The target is a ribosomal protein eL8/eL30/eS12/Gadd45 domain-containing protein from Nitrososphaerota.

Target sequence: MAKLLEKTLKDAIKENNHVIGTKQVMSSIKSSKLVIISKSIPSSTIQQIEDNTKKENIPLLHFEGTSIMLGKLCGLQFRVSTISLKSLSNTNIQAILKESETK

Starting nanobody, numbered sequentially rather than by an antibody scheme: QVQLQESGGGLVQPGGSLRLSCAASGFGKLSYLMSWVRQAPGEGREWVSDIRLAAGTTYYADSVKGRFTIARDNVKNTLYLLMDSLKSDDTAVYYCARARVTARGGYEYTYWGQGTQVTVSS

Computed backbone of the complex, before any changes:
């Protein structure tokens, strides 16, 4: 399971260091430290997010679950398709990316 | 462990076509991308093309755009590079590689194949 990702998401939401929603994340992409997307979004939307994160050199994490599962991981009572985190160290981001590789 | 093995290289005349294949033991996570990278004799490695595993989005170096097509077969875990209108400048060893995103948003290649030689000569 994604224990480090879960903790990081819940902390960011508690500290209001996040943006939820595809349009809002893309409009504020330059301030993002890590963007996370679920499997529940359309391929054309995935392509747009991939292009924007690549252009701005923002790491993109493809969460291997649905928007319901990502919402639960965030500790929220609703689905989350796209979320960005605004304040993370590169060390923490690298750890999250490595955790995602082992699952 | 991911293992990558290229095949399909050979000698071809200018204007000819080749299809390279890269057999993978598995493509891995949706966050990865697969790439073709080439190296001409005495040169550094040159990026040729990427395909992202999540949406299937493709990217090409300007030098090959319109002539090369990257494709994948997720059932067979095989990456392809379809090369048309080959030129002598395309002569190189072609490598299949897998990259992961870094914390700085860039990509680093974590697995490389052994390479397959493509020679374009008149």

All structures here are computer models, and every effect on binding is predicted from them rather than measured.

Problem: In the starting template, V101 of the binder's CDR3 loop rests against target P59 and L97. What does V101P do?

Solution: Predicted binding is improved, and this mutant becomes the template. Proline keeps the L97 contact and gives up P59, while binder R52 no longer sits near the like-charged target K54. The ring may stiffen the loop in a useful shape, and reduced repulsion may also help.

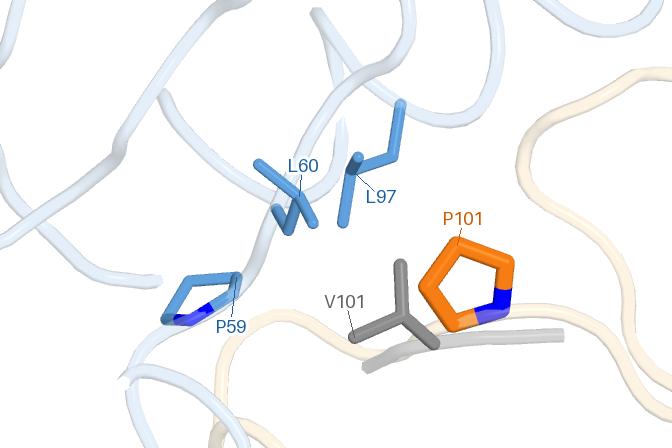
V101P beside target P59, L60 and L97, with the old side chain in gray, the new one in orange and target residues in blue. Throughout, dashed lines are the polar contacts of just the one model drawn; the text counts only contacts that most of the models share.

Problem: Binder Y32 in CDR1 touches target E101, and R52 in CDR2 lies against target E50. How does Y32K/R52K fare?

Solution: It ranks far lower, and the model cannot place the binder reliably. Lysines near glutamates look complementary, so shape may matter beyond charge, but this mutant does not separate the two substitutions.

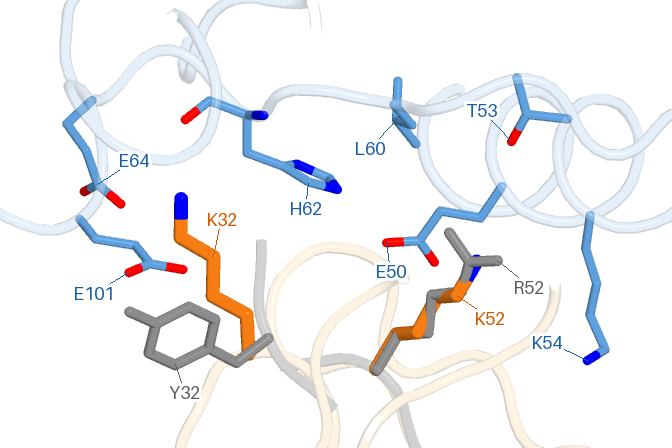
Y32K/R52K laid onto the template's pose, with target residues including E50, K54 and E101.

Problem: Binder R100 in CDR3 leans on target E101 and forms a salt bridge with it. What happens with R100V?

Solution: Predicted binding is sharply reduced. No dependable binding pose emerges, plausibly because a short, uncharged valine cannot pair with the glutamate.

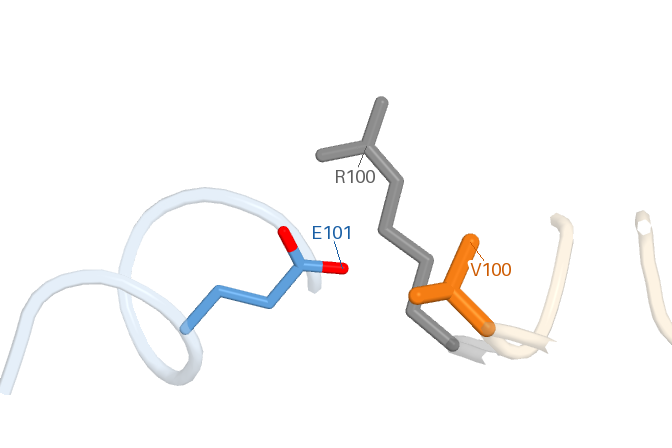
R100V with target E101.

Problem: Binder D50 in CDR2 has no consistent target contact in the template. What is the effect of D50N?

Solution: The mutant comes out far behind in the prediction, with no well-defined pose. The template's contacts do not explain this. D50 does form a salt bridge with target K54 in the starting design, so its negative charge may still be useful nearby.

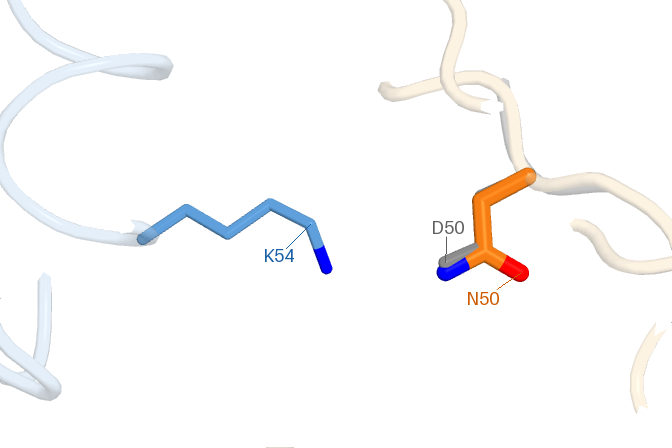
D50N laid onto the template's pose, with target K54.

Problem: Binder K29 in CDR1 touches target E101 and hydrogen-bonds to the backbone of target K103, while R104 in CDR3 only grazes target N57 and N90. Where does K29H/R104G rank?

Solution: It ranks far higher and becomes the template. H29 settles against target E64 and S100 and hydrogen-bonds to the S100 backbone. G104 just brushes target N57, and binder A55 gains contact with target S43. The compact histidine ring may fit this spot better than lysine, though removing the arginine could contribute too.

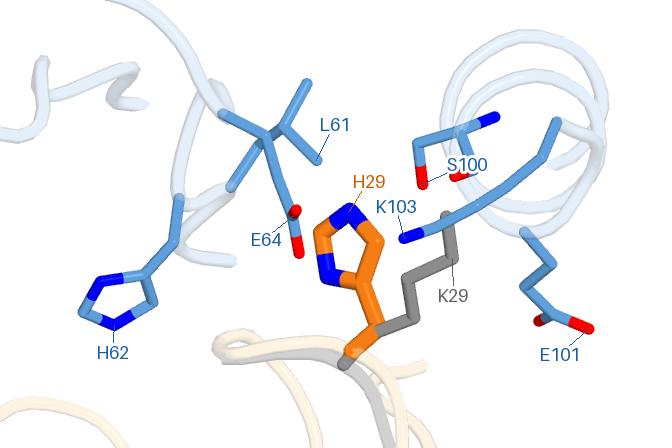
K29H among target residues including E64, S100, E101 and K103.

Problem: Binder T110 in CDR3 makes no lasting contact with the target. What follows from T110H?

Solution: The mutant comes out ahead in the prediction, so H110 joins the template. The histidine makes only glancing contact with target E101, too little to explain the gain with confidence.

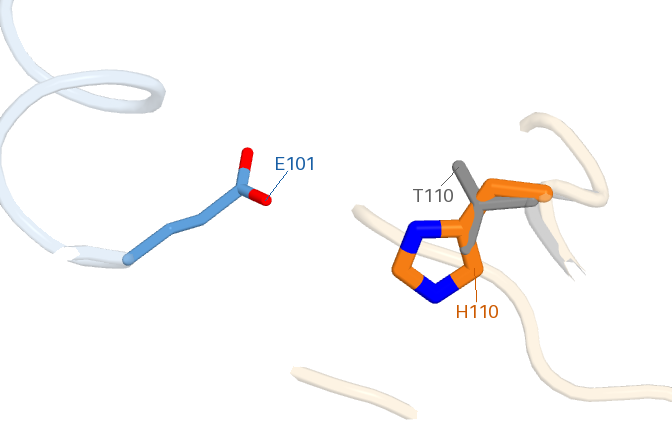
T110H with target E101.

Problem: Binder H29 sits against target E64 and S100, with a hydrogen bond to the S100 backbone. How does H29S compare?

Solution: Predicted binding is greatly reduced. Serine merely skims target E64 and T102, and the backbone bond disappears, as does the hydrogen bond from binder Y32 to target E101. Serine is probably too small to fill this space and support the neighbouring CDR1 contacts.

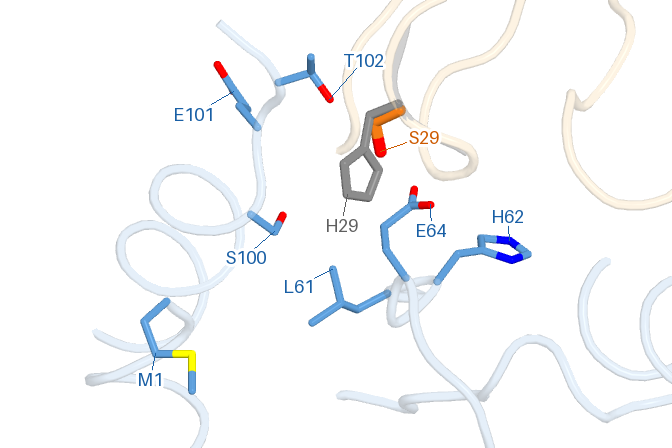
H29S among target residues including E64, S100, E101 and T102.

Problem: Binder T57 in CDR2 meets a target helix, touching Q47 and hydrogen-bonding to E50. What does T57R bring?

Solution: The mutant ranks much lower, and its placement on the target is uncertain. Although this helix carries acidic residues, arginine may be too long for a position where threonine bonds at close range.

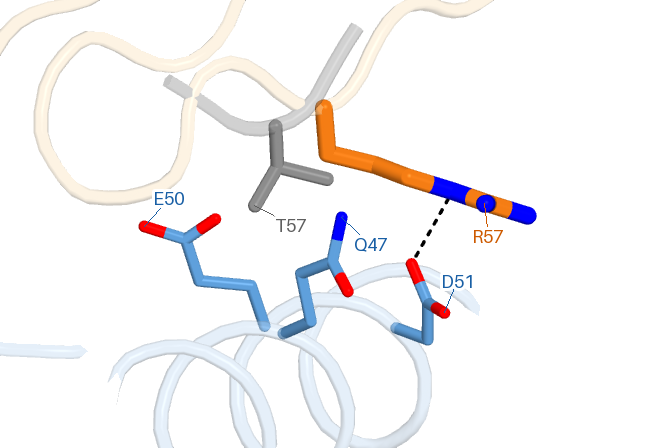
T57R beside target Q47, E50 and D51.

Problem: Binder R100 forms a salt bridge with target E101 in this template too. How does R100L do?

Solution: It falls far behind in the prediction. Leucine still touches target E101, but the salt bridge is gone, along with binder Y32's hydrogen bond to that glutamate. Taken with R100V, this suggests that a hydrophobic side chain cannot stand in for the charge pair.

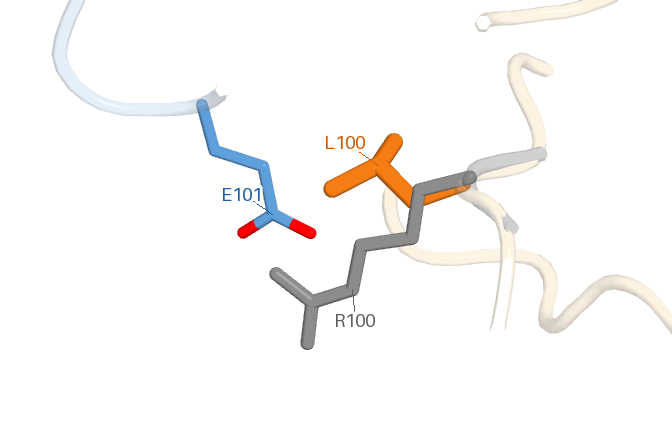
R100L with target E101.

Problem: In CDR2, binder A54 touches target H62, and binder A55 lies against target S43 and I46. What is the result of A54F/A55S?

Solution: Predicted binding is strongly reduced, despite several new contacts. F54 reaches target I37, K39, I46 and H62, and S55 hydrogen-bonds to target E50. Binder S31 gains a hydrogen bond to H62, and binder R52 a salt bridge with E50. However, binder L30 loses target K39 and H62, and binder P101 loses target L97. The larger side chains may shift the binder off those supports, though neither substitution can be singled out.

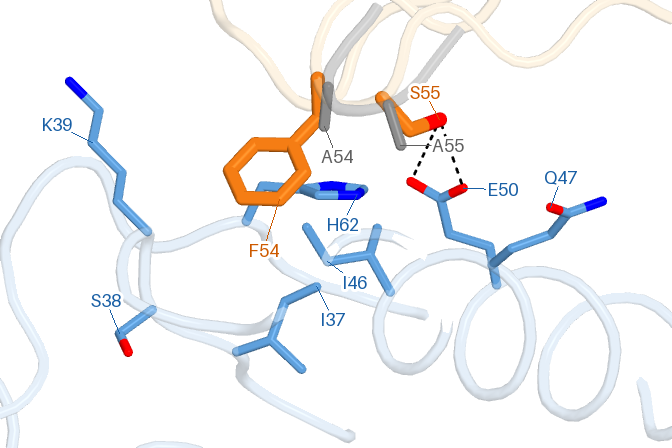
A54F/A55S among target residues including I37, K39, I46, E50 and H62.

Problem: Binder R52 rests against target E50. What does R52K do on its own?

Solution: It ranks far lower, with no reliable pose. Since the positive charge is retained, arginine's reach or its broad, flat tip probably matters. This substitution could also account for the earlier Y32K/R52K result, which leaves the effect of Y32K unknown.

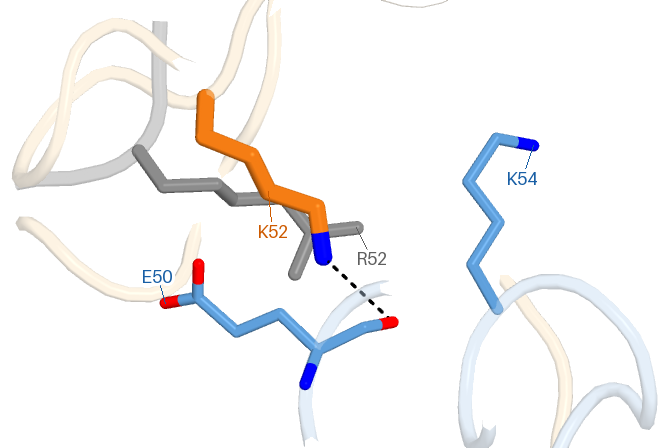
R52K beside target E50 and K54.

Problem: Binder H29 contacts target E64 and S100. Its neighbour L30 touches target K39, H62 and E64 and makes a backbone hydrogen bond to E64. How does H29S/L30F fare?

Solution: This mutant comes out far behind in the prediction. S29 hardly reaches target E64, while F30 keeps K39 and H62 but moves its backbone bond to H62. Binder Y32 loses its bond to target E101, and binder A55 trades target S43 for Q47. H29S alone causes a large drop, so we learn only that phenylalanine does not rescue it.

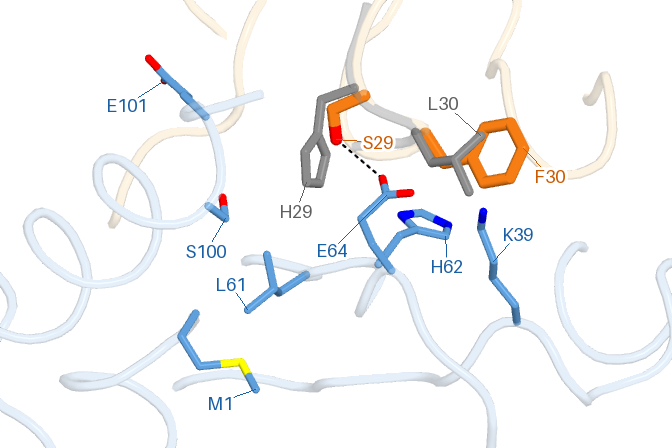
H29S/L30F among target residues including K39, H62, E64 and S100.

Problem: Binder H29 lies against target E64 and S100, and binder P101 against target L97. What happens with H29S/P101T?

Solution: Predicted binding is again much reduced. T101 touches target P59 and L97, as valine does in the starting design, but S29 only grazes target E64. Binder Y32 loses its bond to target E101, and binder A55 loses target S43. H29S may explain the drop, so threonine's own effect is unresolved.

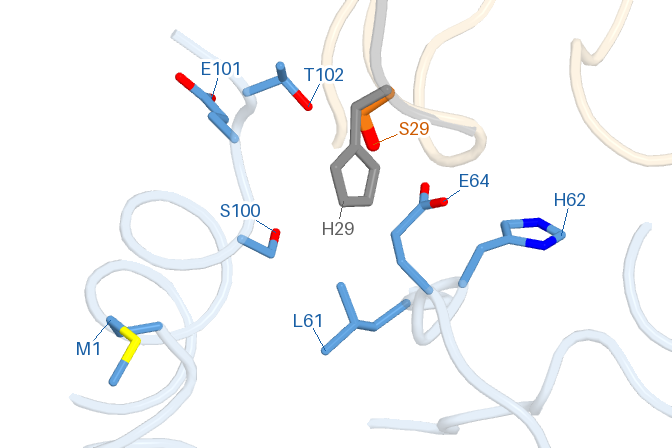
H29S with target residues including H62, E64, S100 and E101.

Problem: Binder S31 in CDR1 touches target H62 and hydrogen-bonds to its backbone. Where does S31M land?

Solution: It ranks lower. Methionine lies against target S100 and E101 instead of H62. It has no hydroxyl to bond with the target strand, and its new contacts apparently do not make up the difference.

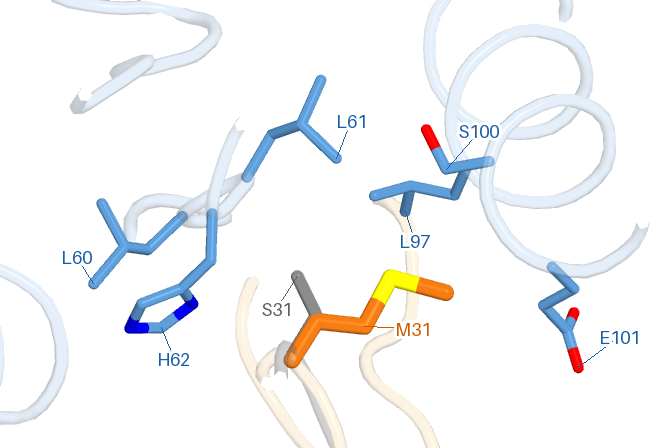
S31M among target residues including H62, S100 and E101.

Problem: Binder L30 contacts target K39, H62 and E64, with a backbone bond to E64. Binder T57 touches target Q47 and hydrogen-bonds to E50. What does L30N/T57L do?

Solution: Predicted binding is heavily reduced. N30 retains only target H62 and L57 only Q47, so both hydrogen bonds are lost. Binder H29 picks up H62, while binder A55 loses target S43. Position 30 may need leucine's nonpolar bulk and position 57 threonine's hydroxyl, but their shares of the loss cannot be separated.

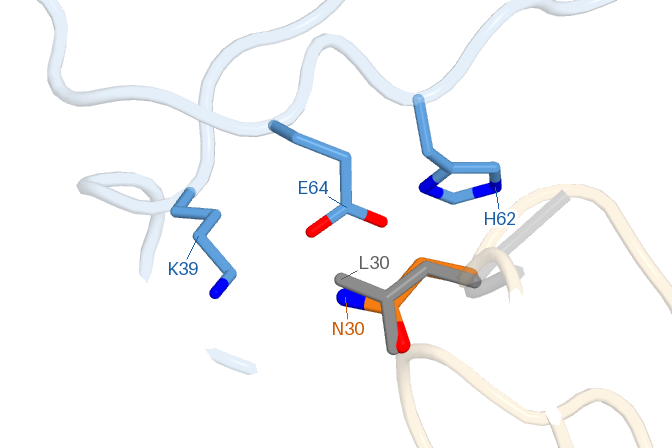
L30N beside target K39, H62 and E64.

Problem: Binder P101 rests on target L97. How does P101L compare?

Solution: The mutant ranks far lower. Leucine spreads across target P59, L60 and L97, and binder A55 gains target Q47, but binder Y32 loses its bond to target E101. Both valine and leucine touch more of the target than proline yet rank below it, suggesting that loop shape matters more here than added contact.

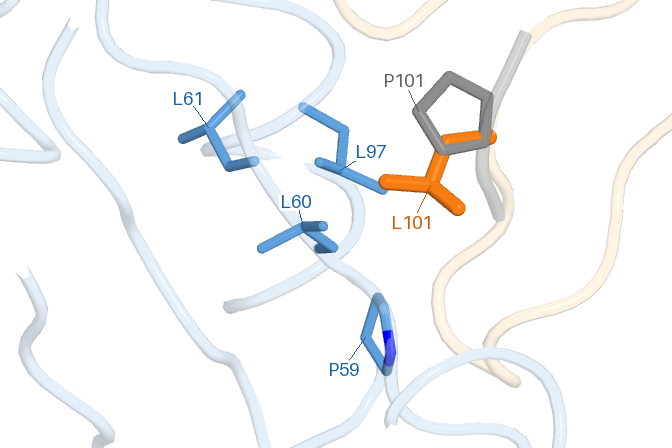
P101L beside target P59, L60, L61 and L97.

Problem: Binder T102 in CDR3 lightly brushes target P59, Q94 and L97. What is the effect of T102S?

Solution: It comes out far behind in the prediction. Serine makes the same faint contacts, so these do not explain the loss. Threonine's branched side chain may help hold CDR3 in shape.

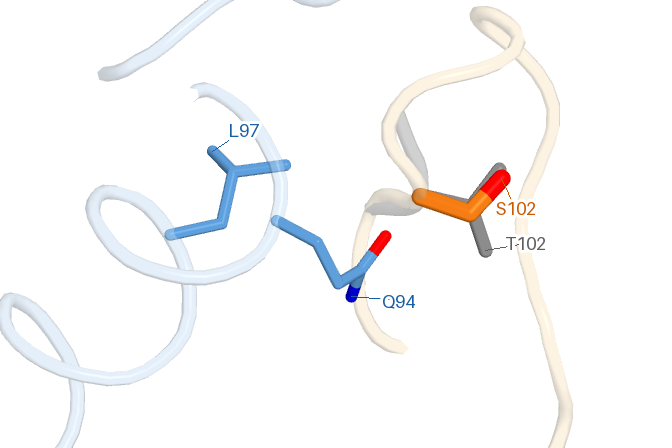
T102S beside target Q94 and L97.

The best design overall is K29H/V101P/R104G/T110H, which ranks far higher than the start and has a confidently predicted interface.

Its sequence: QVQLQESGGGLVQPGGSLRLSCAASGFGHLSYLMSWVRQAPGEGREWVSDIRLAAGTTYYADSVKGRFTIARDNVKNTLYLLMDSLKSDDTAVYYCARARPTAGGGYEYHYWGQGTQVTVSS

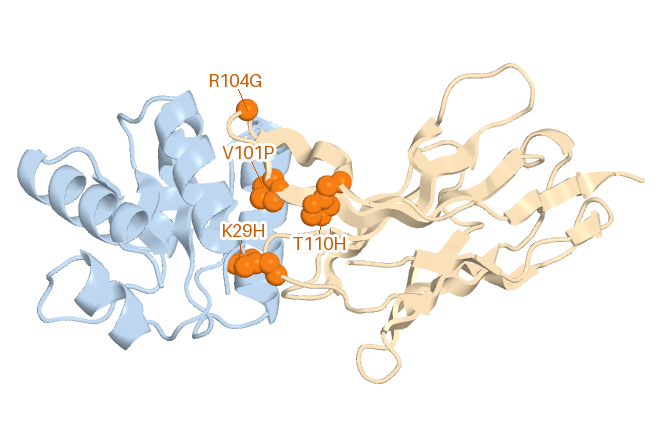
The whole final complex, with the target in pale blue, the binder in pale orange and side chains that differ from the start as orange spheres.

So what does this target want from a binder? In CDR1, the predictions favor histidine at 29 against target E64 and S100, leucine at 30 across target K39, H62 and E64, and a small hydroxyl side chain at 31 to bond with the H62 backbone. Binder Y32 hydrogen-bonds to target E101, a bond missing from several low-ranking mutants.

In and around CDR2, they favor aspartate at 50, arginine at 52 against target E50, small alanines at 54 and 55, and threonine at 57 to bond with E50. Binder Y59 also engages target D51 and K54, though no mutant tests it.

In CDR3, they favor arginine at 100 to pair with target E101, proline at 101 on target L97, threonine at 102 and histidine at 110. Binder A103, also untested, sits against target N90, I93 and Q94, while glycine at 104 is supported only in combination with H29.

The predictions argue against replacing the salt bridge or hydrogen bonds with hydrophobic side chains, shrinking binder position 29 to serine, and adding bulk at 54, 57 or 101 just to touch more of the target. Even conservative substitutions such as D50N, R52K and T102S carry a large predicted cost.